Engineer: The target is a RiboL-PSP-HEPN domain-containing protein from Planctomycetia.

Target sequence: MSRIKAVEREYAAIRMGTDRLLGAVNEDPSLLDGRVSRRDIRTASANLEGTFLVRIFSELETALQHFIRASGLRRPGTTESLVNRVRARGHIPQAEADAVHRVREYRNVLVHDRANPAPVVTIRQATRALCTFLSLVQWLW

Starting binder: KKEKKEDKEFLEIILEALSNQIKWFFKQLAKKSSSNGGGSSPSSSGDSDYDSDFDFFKQQIYYFLLLEELFERILRR

Predicted complex (target, then binder):
């Protein structure tokens, strides 16, 4: 849980800094040399939230794999199965697992370029869903 | 004077966050390289094809290195 919040804080700092960077460049385009365009910065800015969401989800995966291993169970071959098994073992409400699966599906679109789009998930929505699920897992332990 | 100190501290927080994210990206690429030689390691890809993960991480490294350079050159002033 705290690791996910730490990553979210890093995202917030970089987001604020990137917004300031774009503001400075918009006011004085000569700050850029010929190798870097304002479009490159906008593309990097547009990618920030999704990139950190992928990292946050990786923290969830690691935590759940640790929980399964510590419980003496075989690790499922997919993250979908991993989430479902942890839910079942912990008697966690399906709604909380469904929230995690919405984040998982969106992460798959970002990383794997899936043909079927998933509804957009903000990093705040992801943090809330993943931290809530983890808190229920950790309480049962 | 107070504003400049706070801006310098904020910039260092940003640069540390960028460094951490870039290190994390390289860690993911290293995992992909290792698993190519052996059996599958599903820890990073749950439902998916490893090749697309690799391209995603390489692309993000490029953009984060670009941001790091620009923060150093433009905002440190």
């Amino acid at each position: 849980m705290s690791r996910i919040k730490a990553v979210e804080r890093e995202y917030a700092a970089i987001r604020m800094g990137t917004d300031r960077l774009l503001g400075a460049v918009n006011e004085d385009p000569s700050l850029l040399d010929g190798r870097v365009s304002r479009r490159d910065i906008r593309t990097a800015s547009a990618n920030l939230e999704g990139t950190f969401l992928v990292r946050i989800f990786s923290e969830l995966e690691t935590a759940l794999q640790h929980f399964i291993r510590a419980s003496g169970l075989r690790r499922p071959g997919t993250t979908e199965s991993l989430v479902n098994r942890v839910r079942a073992r912990g008697h966690i409400p399906q709604a909380e697992a469904d929230a995690v699966h919405r984040v998982r599906e969106y992460r798959n679109v970002l990383v794997h370029d899936r043909a079927n789009p998933a509804p957009v998930v903000t990093i705040r929505q992801a943090t809330r869903a993943l931290c809530t699920f983890l808190s229920l897992v950790q309480w049962l332990w | 004077k107070k504003e400049k100190k706070e801006d310098k501290e904020f910039l260092e927080i940003i640069l540390e966050a960028l460094s951490n994210q870039i290190k994390w990206f390289f860690k993911q690429l290293a995992k992909k390289s290792s698993s190519n030689g052996g059996g599958s390691s599903p820890s990073s890809s749950g439902d998916s094809d490893y090749d697309s993960d690799f391209d995603f991480f390489k692309q993000q490294i490029y953009y984060f290195l670009l941001l790091e350079e620009l923060f150093e050159r433009i905002l440190r002033r």

Analyst: All the structures and outcomes here are model predictions, untested by experiment.

Engineer: How does mutating the binder's aspartate 47 to asparagine and leucine 67 to histidine change affinity for the target?

Analyst: It probably lowers it sharply. Loop residue 47 loses a salt bridge to the target's Arg104. In helix 2, Leu67 rests on the target's Ala44, and histidine also reaches Thr18. A polar ring may fit this largely nonpolar patch badly, though the pair doesn't isolate that. The starting binder remains the baseline.

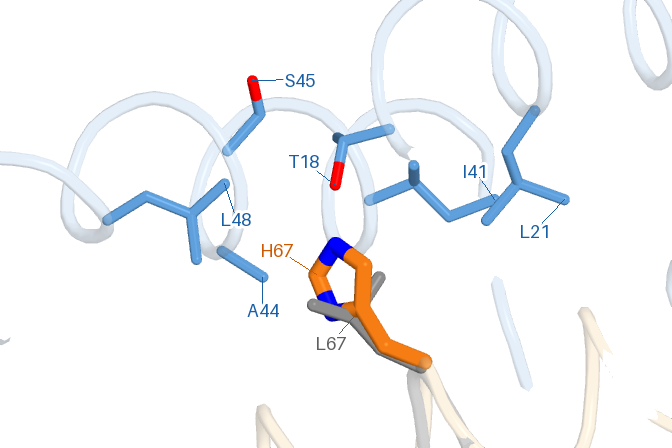
Leucine 67 to histidine near the target's Thr18 and Ala44, with the old side chain gray, the new one orange and target residues blue. These views use one predicted model apiece and draw its polar contacts as dashes; a bond that most other predictions lack is treated as absent in the text.

Engineer: Would aspartate 47 to alanine with phenylalanine 64 to leucine tighten or loosen the grip?

Analyst: Neither, likely. In helix 2, Phe64 covers the target's Leu48, Thr51 and Phe52, while leucine only grazes Leu48. The Arg104 salt bridge disappears again, without evident cost, which casts more suspicion on His67 in the previous mutant.

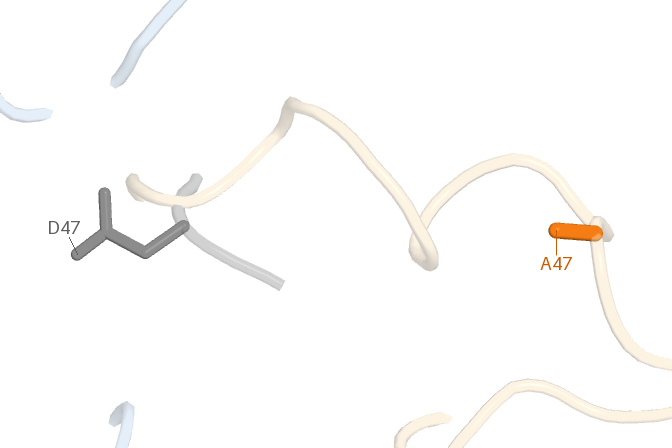
Aspartate 47 to alanine, with the old binder laid onto the new pose and no target residue close enough to draw.

Engineer: Could glutamine 21 to histidine, tyrosine 63 to aspartate and glutamate 69 to isoleucine give a tighter hold?

Analyst: No, the predicted hold stays similar. In helix 1, His21 keeps glutamine's contact with the target's Phe52 and hydrogen bond to Arg55, adding a bond to Thr51. In helix 2, Asp63 trades contact with the target's Thr43 for a hydrogen bond to Asn47, and Ile69 gives up a salt bridge to Arg35. Gains and losses may cancel.

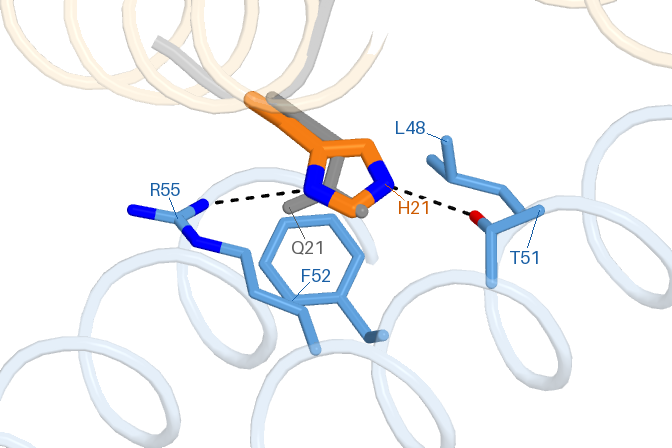
Glutamine 21 to histidine beside the target's Thr51, Phe52 and Arg55.

Engineer: What do serine 52 to leucine and glutamate 69 to glutamine, both in helix 2, do to affinity?

Analyst: They probably leave it unchanged. Position 52 exchanges a hydrogen bond to the target's His112 for nonpolar contact with Val111. The salt bridge to the target's Arg35 goes again, so it looks dispensable.

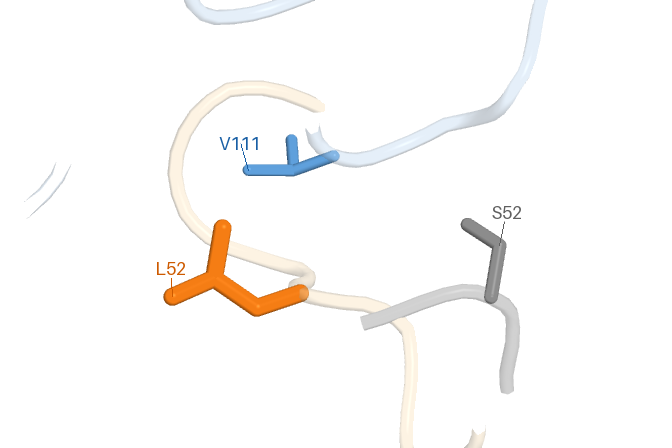
Serine 52 to leucine by the target's Val111, with the old binder laid onto the new pose.

Engineer: Would glutamine 21 to methionine with leucine 67 to glycine strengthen or weaken binding?

Analyst: Weaken it greatly, by prediction. The mutant has no reliable placement, so its contacts can't be read. Methionine cannot reproduce glutamine's hydrogen bond to the target's Arg55, while glycine removes the side chain against Ala44 and tends to destabilize helices. Either could be responsible.

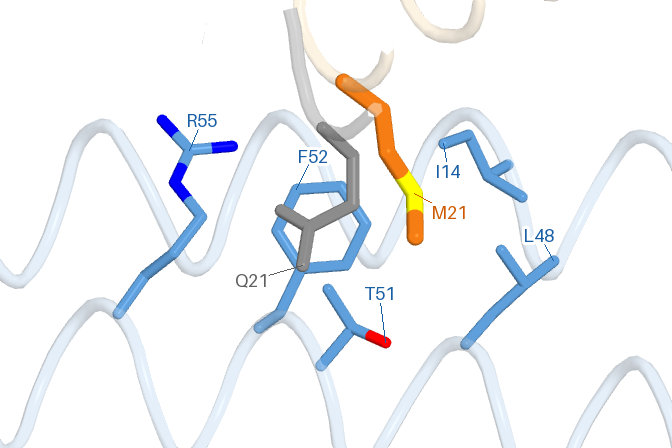
Glutamine 21 to methionine near the target's Thr51, Phe52 and Arg55.

Engineer: Could phenylalanine 10 to valine, aspartate 53 to tyrosine and leucine 66 to isoleucine improve the hold?

Analyst: No, it is expected to stay similar. In helix 1, Phe10 lies across the target's Ala13, Met16, Gly17 and Arg20, whereas valine just brushes Met16 and Arg20. In helix 2, Tyr53 keeps the target's Val111 but loses the hydrogen bond to His112, and Ile66 keeps Val36 but leaves Asp40. The contacts don't explain why these losses cost so little.

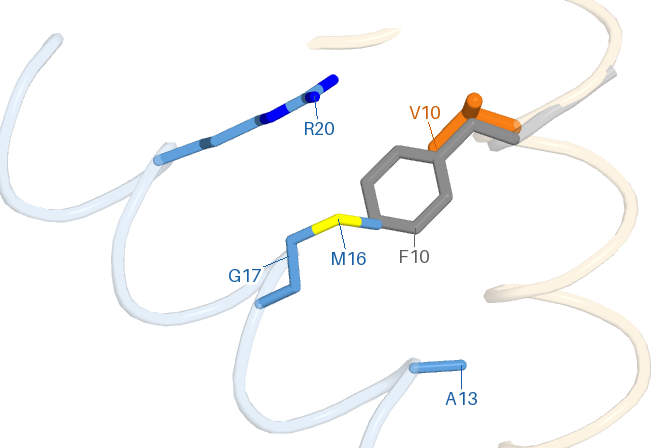
Phenylalanine 10 to valine opposite the target's Ala13, Met16, Gly17 and Arg20.

Engineer: How do isoleucine 13 to lysine, glutamine 21 to lysine and serine 48 to threonine affect affinity?

Analyst: They probably cut it severely, and the binding geometry becomes uncertain. In the baseline, Ile13 in helix 1 skims the target's Ala13, and Ser48 in the loop meets its His112. Lys21 would put a positive charge near the target's Arg55, a plausible but unisolated cause.

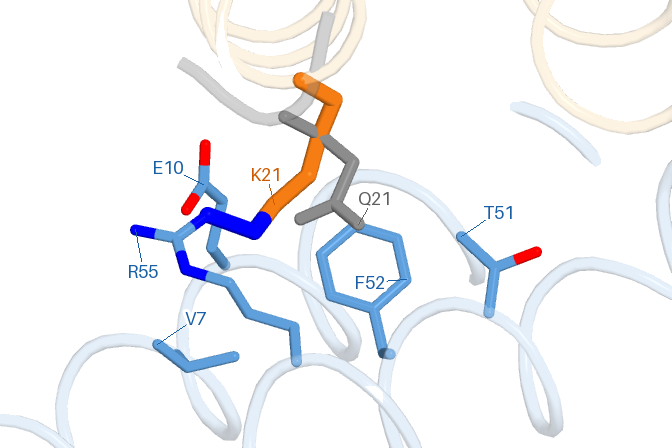
Glutamine 21 to lysine near the target's Glu10, Phe52 and Arg55.

Engineer: Would glutamine 21 to tyrosine, glutamine 60 to arginine and tyrosine 63 to aspartate tighten or loosen the grip?

Analyst: Most likely neither. Tyr21 leans on the target's Thr51 and Arg55 without glutamine's hydrogen bond, so that bond seems optional. In helix 2, Arg60 preserves the bond to the target's Thr51 and adds one to Asn47's backbone. Asp63 again leaves the target's Thr43 and bonds to Asn47.

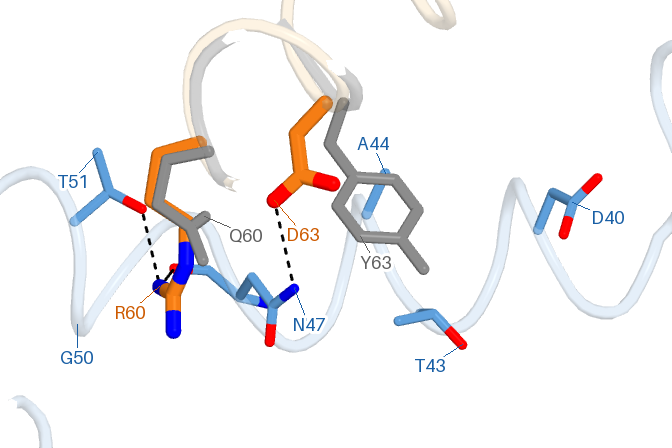
Glutamine 60 to arginine and tyrosine 63 to aspartate around the target's Ala44, Asn47 and Thr51.

Engineer: Could alanine 17 to aspartate with glutamate 69 to isoleucine make the hold firmer?

Analyst: No, a looser hold is predicted. Position 17 in helix 1 still touches the target's Glu10 and Ile14, but now sets a negative charge beside that glutamate, and the binder's Asn20 loses its hydrogen bond to it. Ile69 appears in an earlier neutral mutant, so repulsion at 17 is the likelier cause.

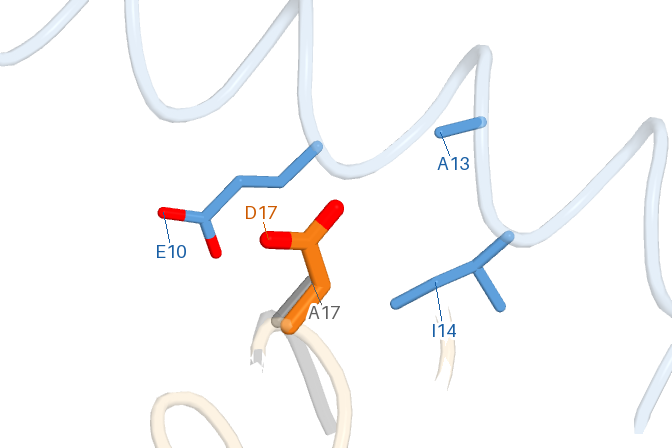
Alanine 17 to aspartate next to the target's Glu10 and Ile14.

Engineer: How does affinity respond to phenylalanine 10 to tyrosine, asparagine 20 to leucine and phenylalanine 25 to tyrosine, all in helix 1?

Analyst: It probably falls. Tyr10 retains only the target's Met16, and Leu20 cannot hydrogen-bond to Glu10. Tyr25 bonds to the target's Thr51 where phenylalanine simply touches it, while the binder's Gln60 loses its own bond there. Valine at 10 also sheds contacts without evident harm, so the cause is unclear.

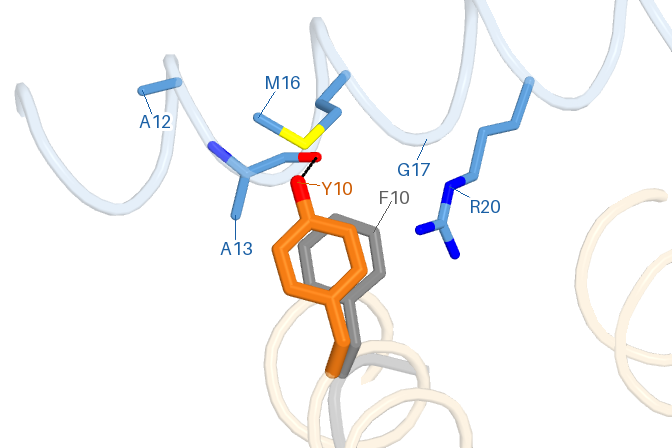
Phenylalanine 10 to tyrosine near the target's Met16, Gly17 and Arg20.

Engineer: Would proline 42 to alanine, aspartate 47 to tyrosine and isoleucine 74 to valine help or hurt the grip?

Analyst: Neither, in the predictions. Neither new loop residue settles against the target, so the Arg104 salt bridge again looks expendable. Late in helix 2, valine preserves isoleucine's nonpolar contacts with the target's Leu21 and Leu31.

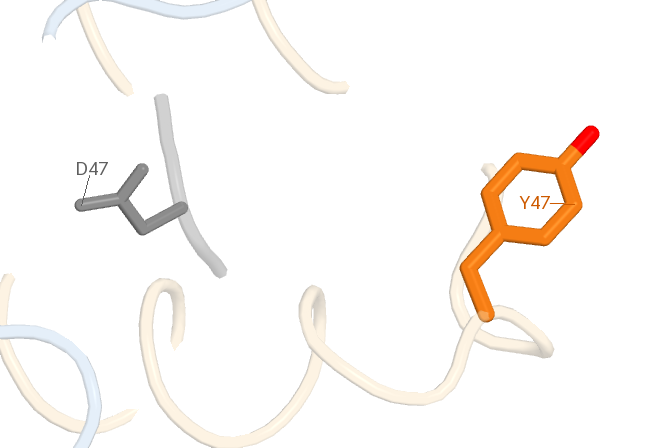
Aspartate 47 to tyrosine, with the old binder laid onto the new pose and no target residue within drawing range.

Engineer: Could phenylalanine 71 to threonine and leucine 75 to threonine, both in helix 2, give a tighter hold?

Analyst: No, the modelled hold loosens. Phe71 lies over the target's Gly17 and Thr18, and Leu75 meets its Leu21. Thr71 only grazes that leucine, and Thr75 makes no lasting contact. Small polar side chains presumably leave this surface poorly covered.

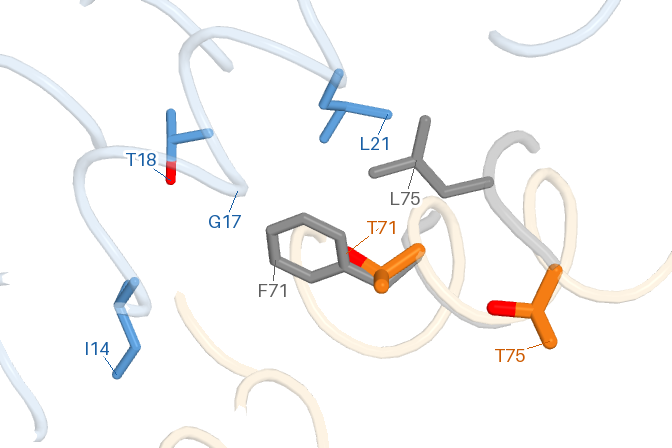
Phenylalanine 71 to threonine and leucine 75 to threonine facing the target's Gly17, Thr18 and Leu21.

Engineer: How do tryptophan 24 to glutamate, serine 48 to alanine and serine 52 to alanine change affinity?

Analyst: They probably lower it a great deal. In helix 1, Trp24 spans the target's Val54 and Arg55, while glutamate loses Val54 and nears the like-charged Glu59. Ala48 leaves the target's His112, and Ala52 touches it without a hydrogen bond. Neutral mutants also lose those serine interactions, which points toward the tryptophan.

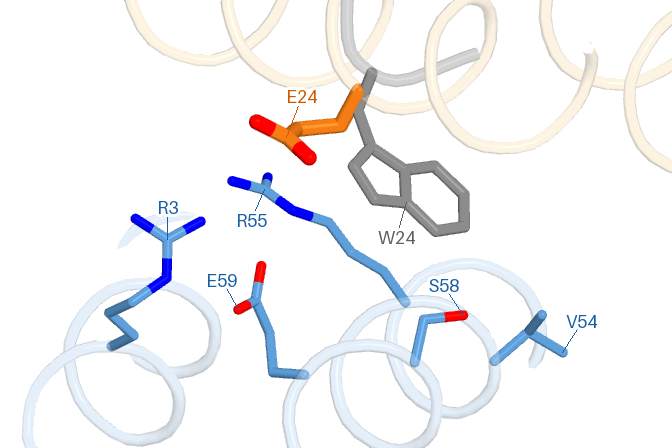
Tryptophan 24 to glutamate by the target's Val54, Arg55 and Glu59.

Engineer: Would glycine 46 to lysine, glutamine 60 to isoleucine and tyrosine 63 to lysine tighten or loosen the grip?

Analyst: Loosen it, likely. Loop residue 46 loses its faint contact with the target. Ile60 touches the target's Asn47 and Thr51 but cannot hydrogen-bond, and Lys63 shifts from Thr43 toward Asn47 while keeping Ala44. Burying those polar groups against isoleucine may hurt, but the mutations aren't separated.

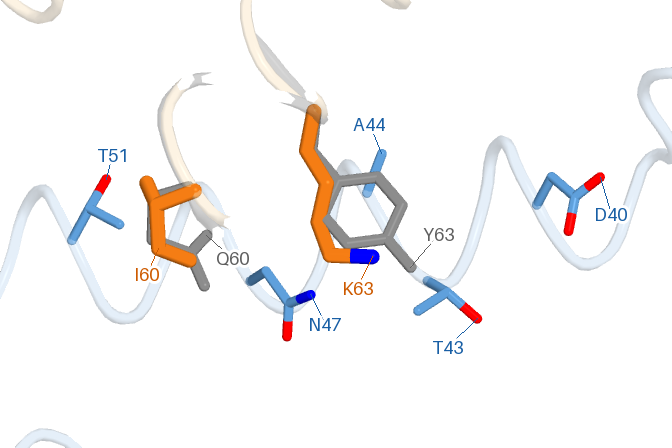
Tyrosine 63 to lysine and glutamine 60 to isoleucine near the target's Ala44, Asn47 and Thr51.

Engineer: Could alanine 17 to leucine, glutamine 21 to histidine and aspartate 49 to tyrosine strengthen the hold?

Analyst: Yes, a tighter hold is predicted, and this mutant becomes the baseline. Leu17 brings more nonpolar surface to the target's Glu10 and Ile14, without aspartate's charge. His21 again bonds to the target's Thr51 and Arg55 and touches Phe52. In the loop, Tyr49 reaches the target's Val111, where aspartate only skims His112. His21 also occurs in a neutral mutant, and no single mutation can take the credit.

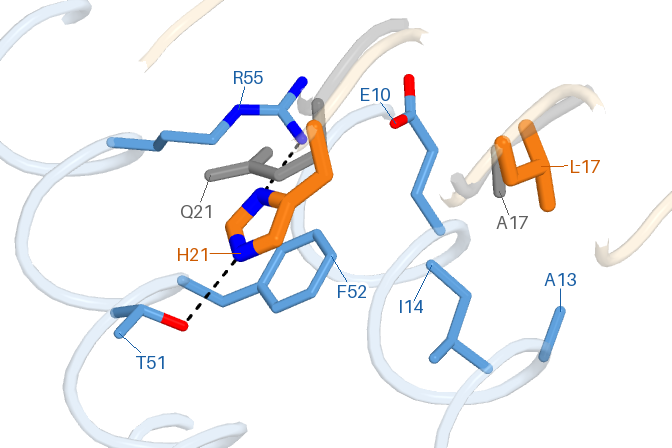
Glutamine 21 to histidine and alanine 17 to leucine with the target's Glu10, Ile14, Thr51 and Arg55.

Engineer: What happens to affinity with serine 44 to lysine and glutamine 60 to arginine?

Analyst: It probably drops below the new baseline's. Loop residue 44 loses contact with the target's Thr78. Arg60 matches glutamine, which now bonds to the target's Asn47 and touches Thr51. An earlier mutant tolerates Arg60, so Lys44 or the changed background may matter, but the contacts don't settle it.

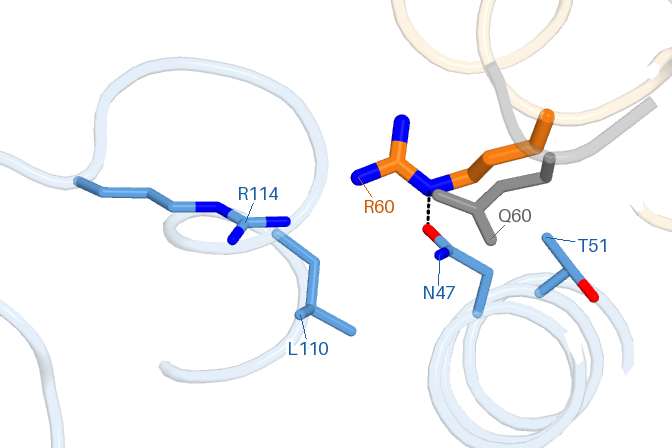
Glutamine 60 to arginine near the target's Asn47, Thr51 and Arg114.

Engineer: Would phenylalanine 56 to tyrosine with phenylalanine 64 to leucine, both in helix 2, tighten or loosen the grip?

Analyst: Tighten it, by prediction, so both join the baseline. Tyr56 meets the same target residues as phenylalanine: Val54, Leu110 and Val111. Leu64 draws back from the target's Ala44 and only brushes Leu48 and Thr51. Meanwhile the binder's Phe57 gains the target's Val54, and its Tyr62 bonds to Asp40. The helix may seat differently, since the mutated residues' own contacts don't explain the gain.

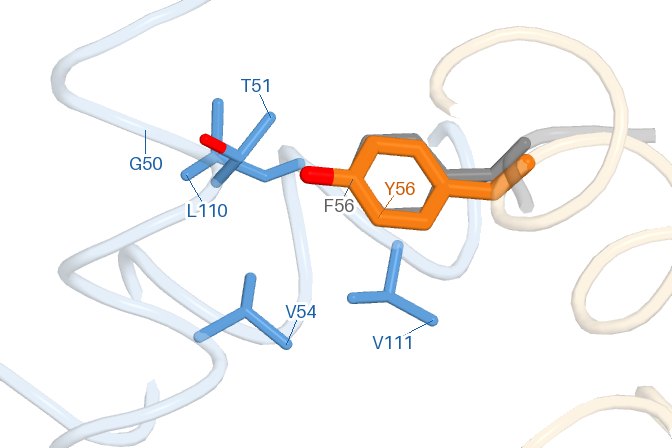
Phenylalanine 56 to tyrosine against the target's Val54, Leu110 and Val111.

Engineer: Could isoleucine 14 to valine, aspartate 47 to alanine and tyrosine 63 to aspartate give a firmer hold?

Analyst: No, the computed hold stays similar. In helix 1, Val14 keeps the target's Ile14 and swaps Ala13 for Gly17. Ala47 loses only a glancing contact with the target's Thr78. Asp63 keeps the target's Ala44 but leaves Asp40 and Thr43, again suggesting that the ring at 63 is optional.

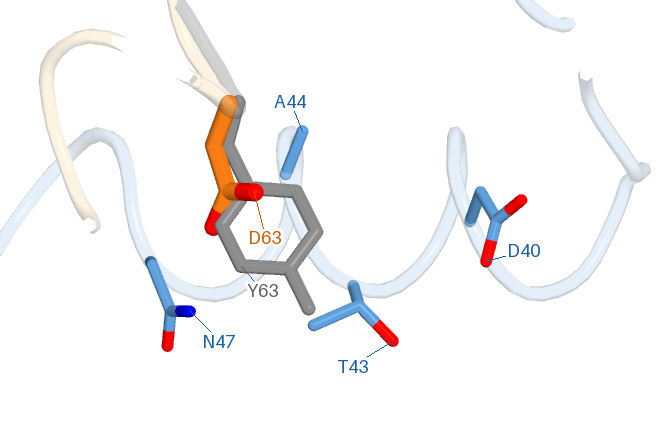
Tyrosine 63 to aspartate near the target's Asp40, Thr43 and Ala44.

Engineer: How do serine 40 to leucine, aspartate 53 to alanine and tyrosine 56 to phenylalanine change affinity?

Analyst: They probably leave it unchanged. Loop position 40 has no stable contact either way. Ala53 loses the hydrogen bond to the target's His112 and merely skims Val111. Phe56 retains the target's Val54, Leu110 and Val111, suggesting that the ring matters more than the hydroxyl.

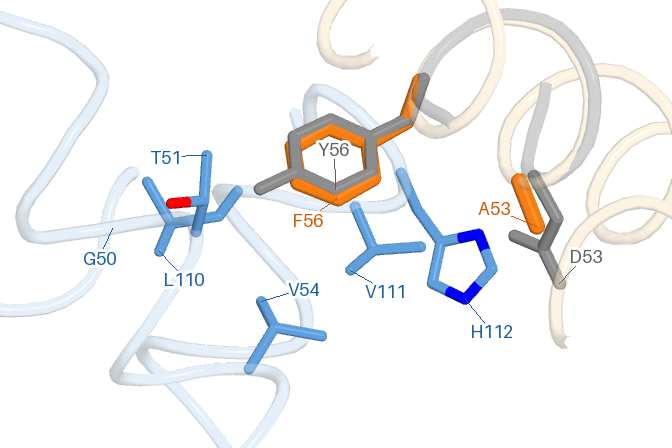
Tyrosine 56 to phenylalanine and aspartate 53 to alanine by the target's Val54, Leu110, Val111 and His112.

Engineer: Which design comes out best overall?

Analyst: The one carrying alanine 17 to leucine, glutamine 21 to histidine, aspartate 49 to tyrosine, phenylalanine 56 to tyrosine and phenylalanine 64 to leucine. It is predicted to bind far better than the start, with a confidently modelled interface.

Final binder: KKEKKEDKEFLEIILELLSNHIKWFFKQLAKKSSSNGGGSSPSSSGDSYYDSDFDYFKQQIYYLLLLEELFERILRR

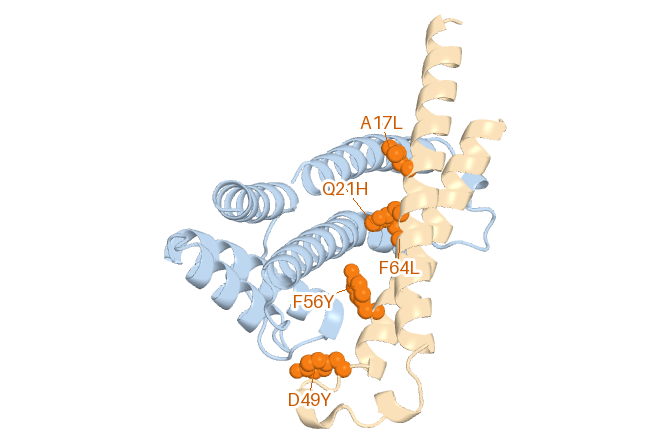
The whole final complex, with the target pale blue, the binder pale orange and the side chains that differ from the start as orange spheres.

Engineer: So what does this target want from a binder?

Analyst: The predictions favor two helices presenting a broad, mostly nonpolar face, though every position is judged from combined mutations. On helix 1, they favor leucine at 17 against the target's Ile14, histidine at 21 bonding to Thr51 and Arg55, and tryptophan at 24 over Val54 and Arg55.

On helix 2, they favor an aromatic ring at 56 for the target's Val54, Leu110 and Val111, a hydrogen-bonding residue such as glutamine at 60 for Asn47 and Thr51, and leucine at 67 on Ala44. Hydrophobic residues at 70, 71 and 74 cover the surface around the target's Leu21. Binder positions 47, 53, 63 and 69 look more forgiving.

The predictions argue against acids at 17 or 24, near the target's Glu10 and Glu59, and against threonines at 71 and 75. Histidine or glycine at 67 and lysine or methionine at 21 are also best avoided, since each appears only in mutants predicted to bind far more weakly.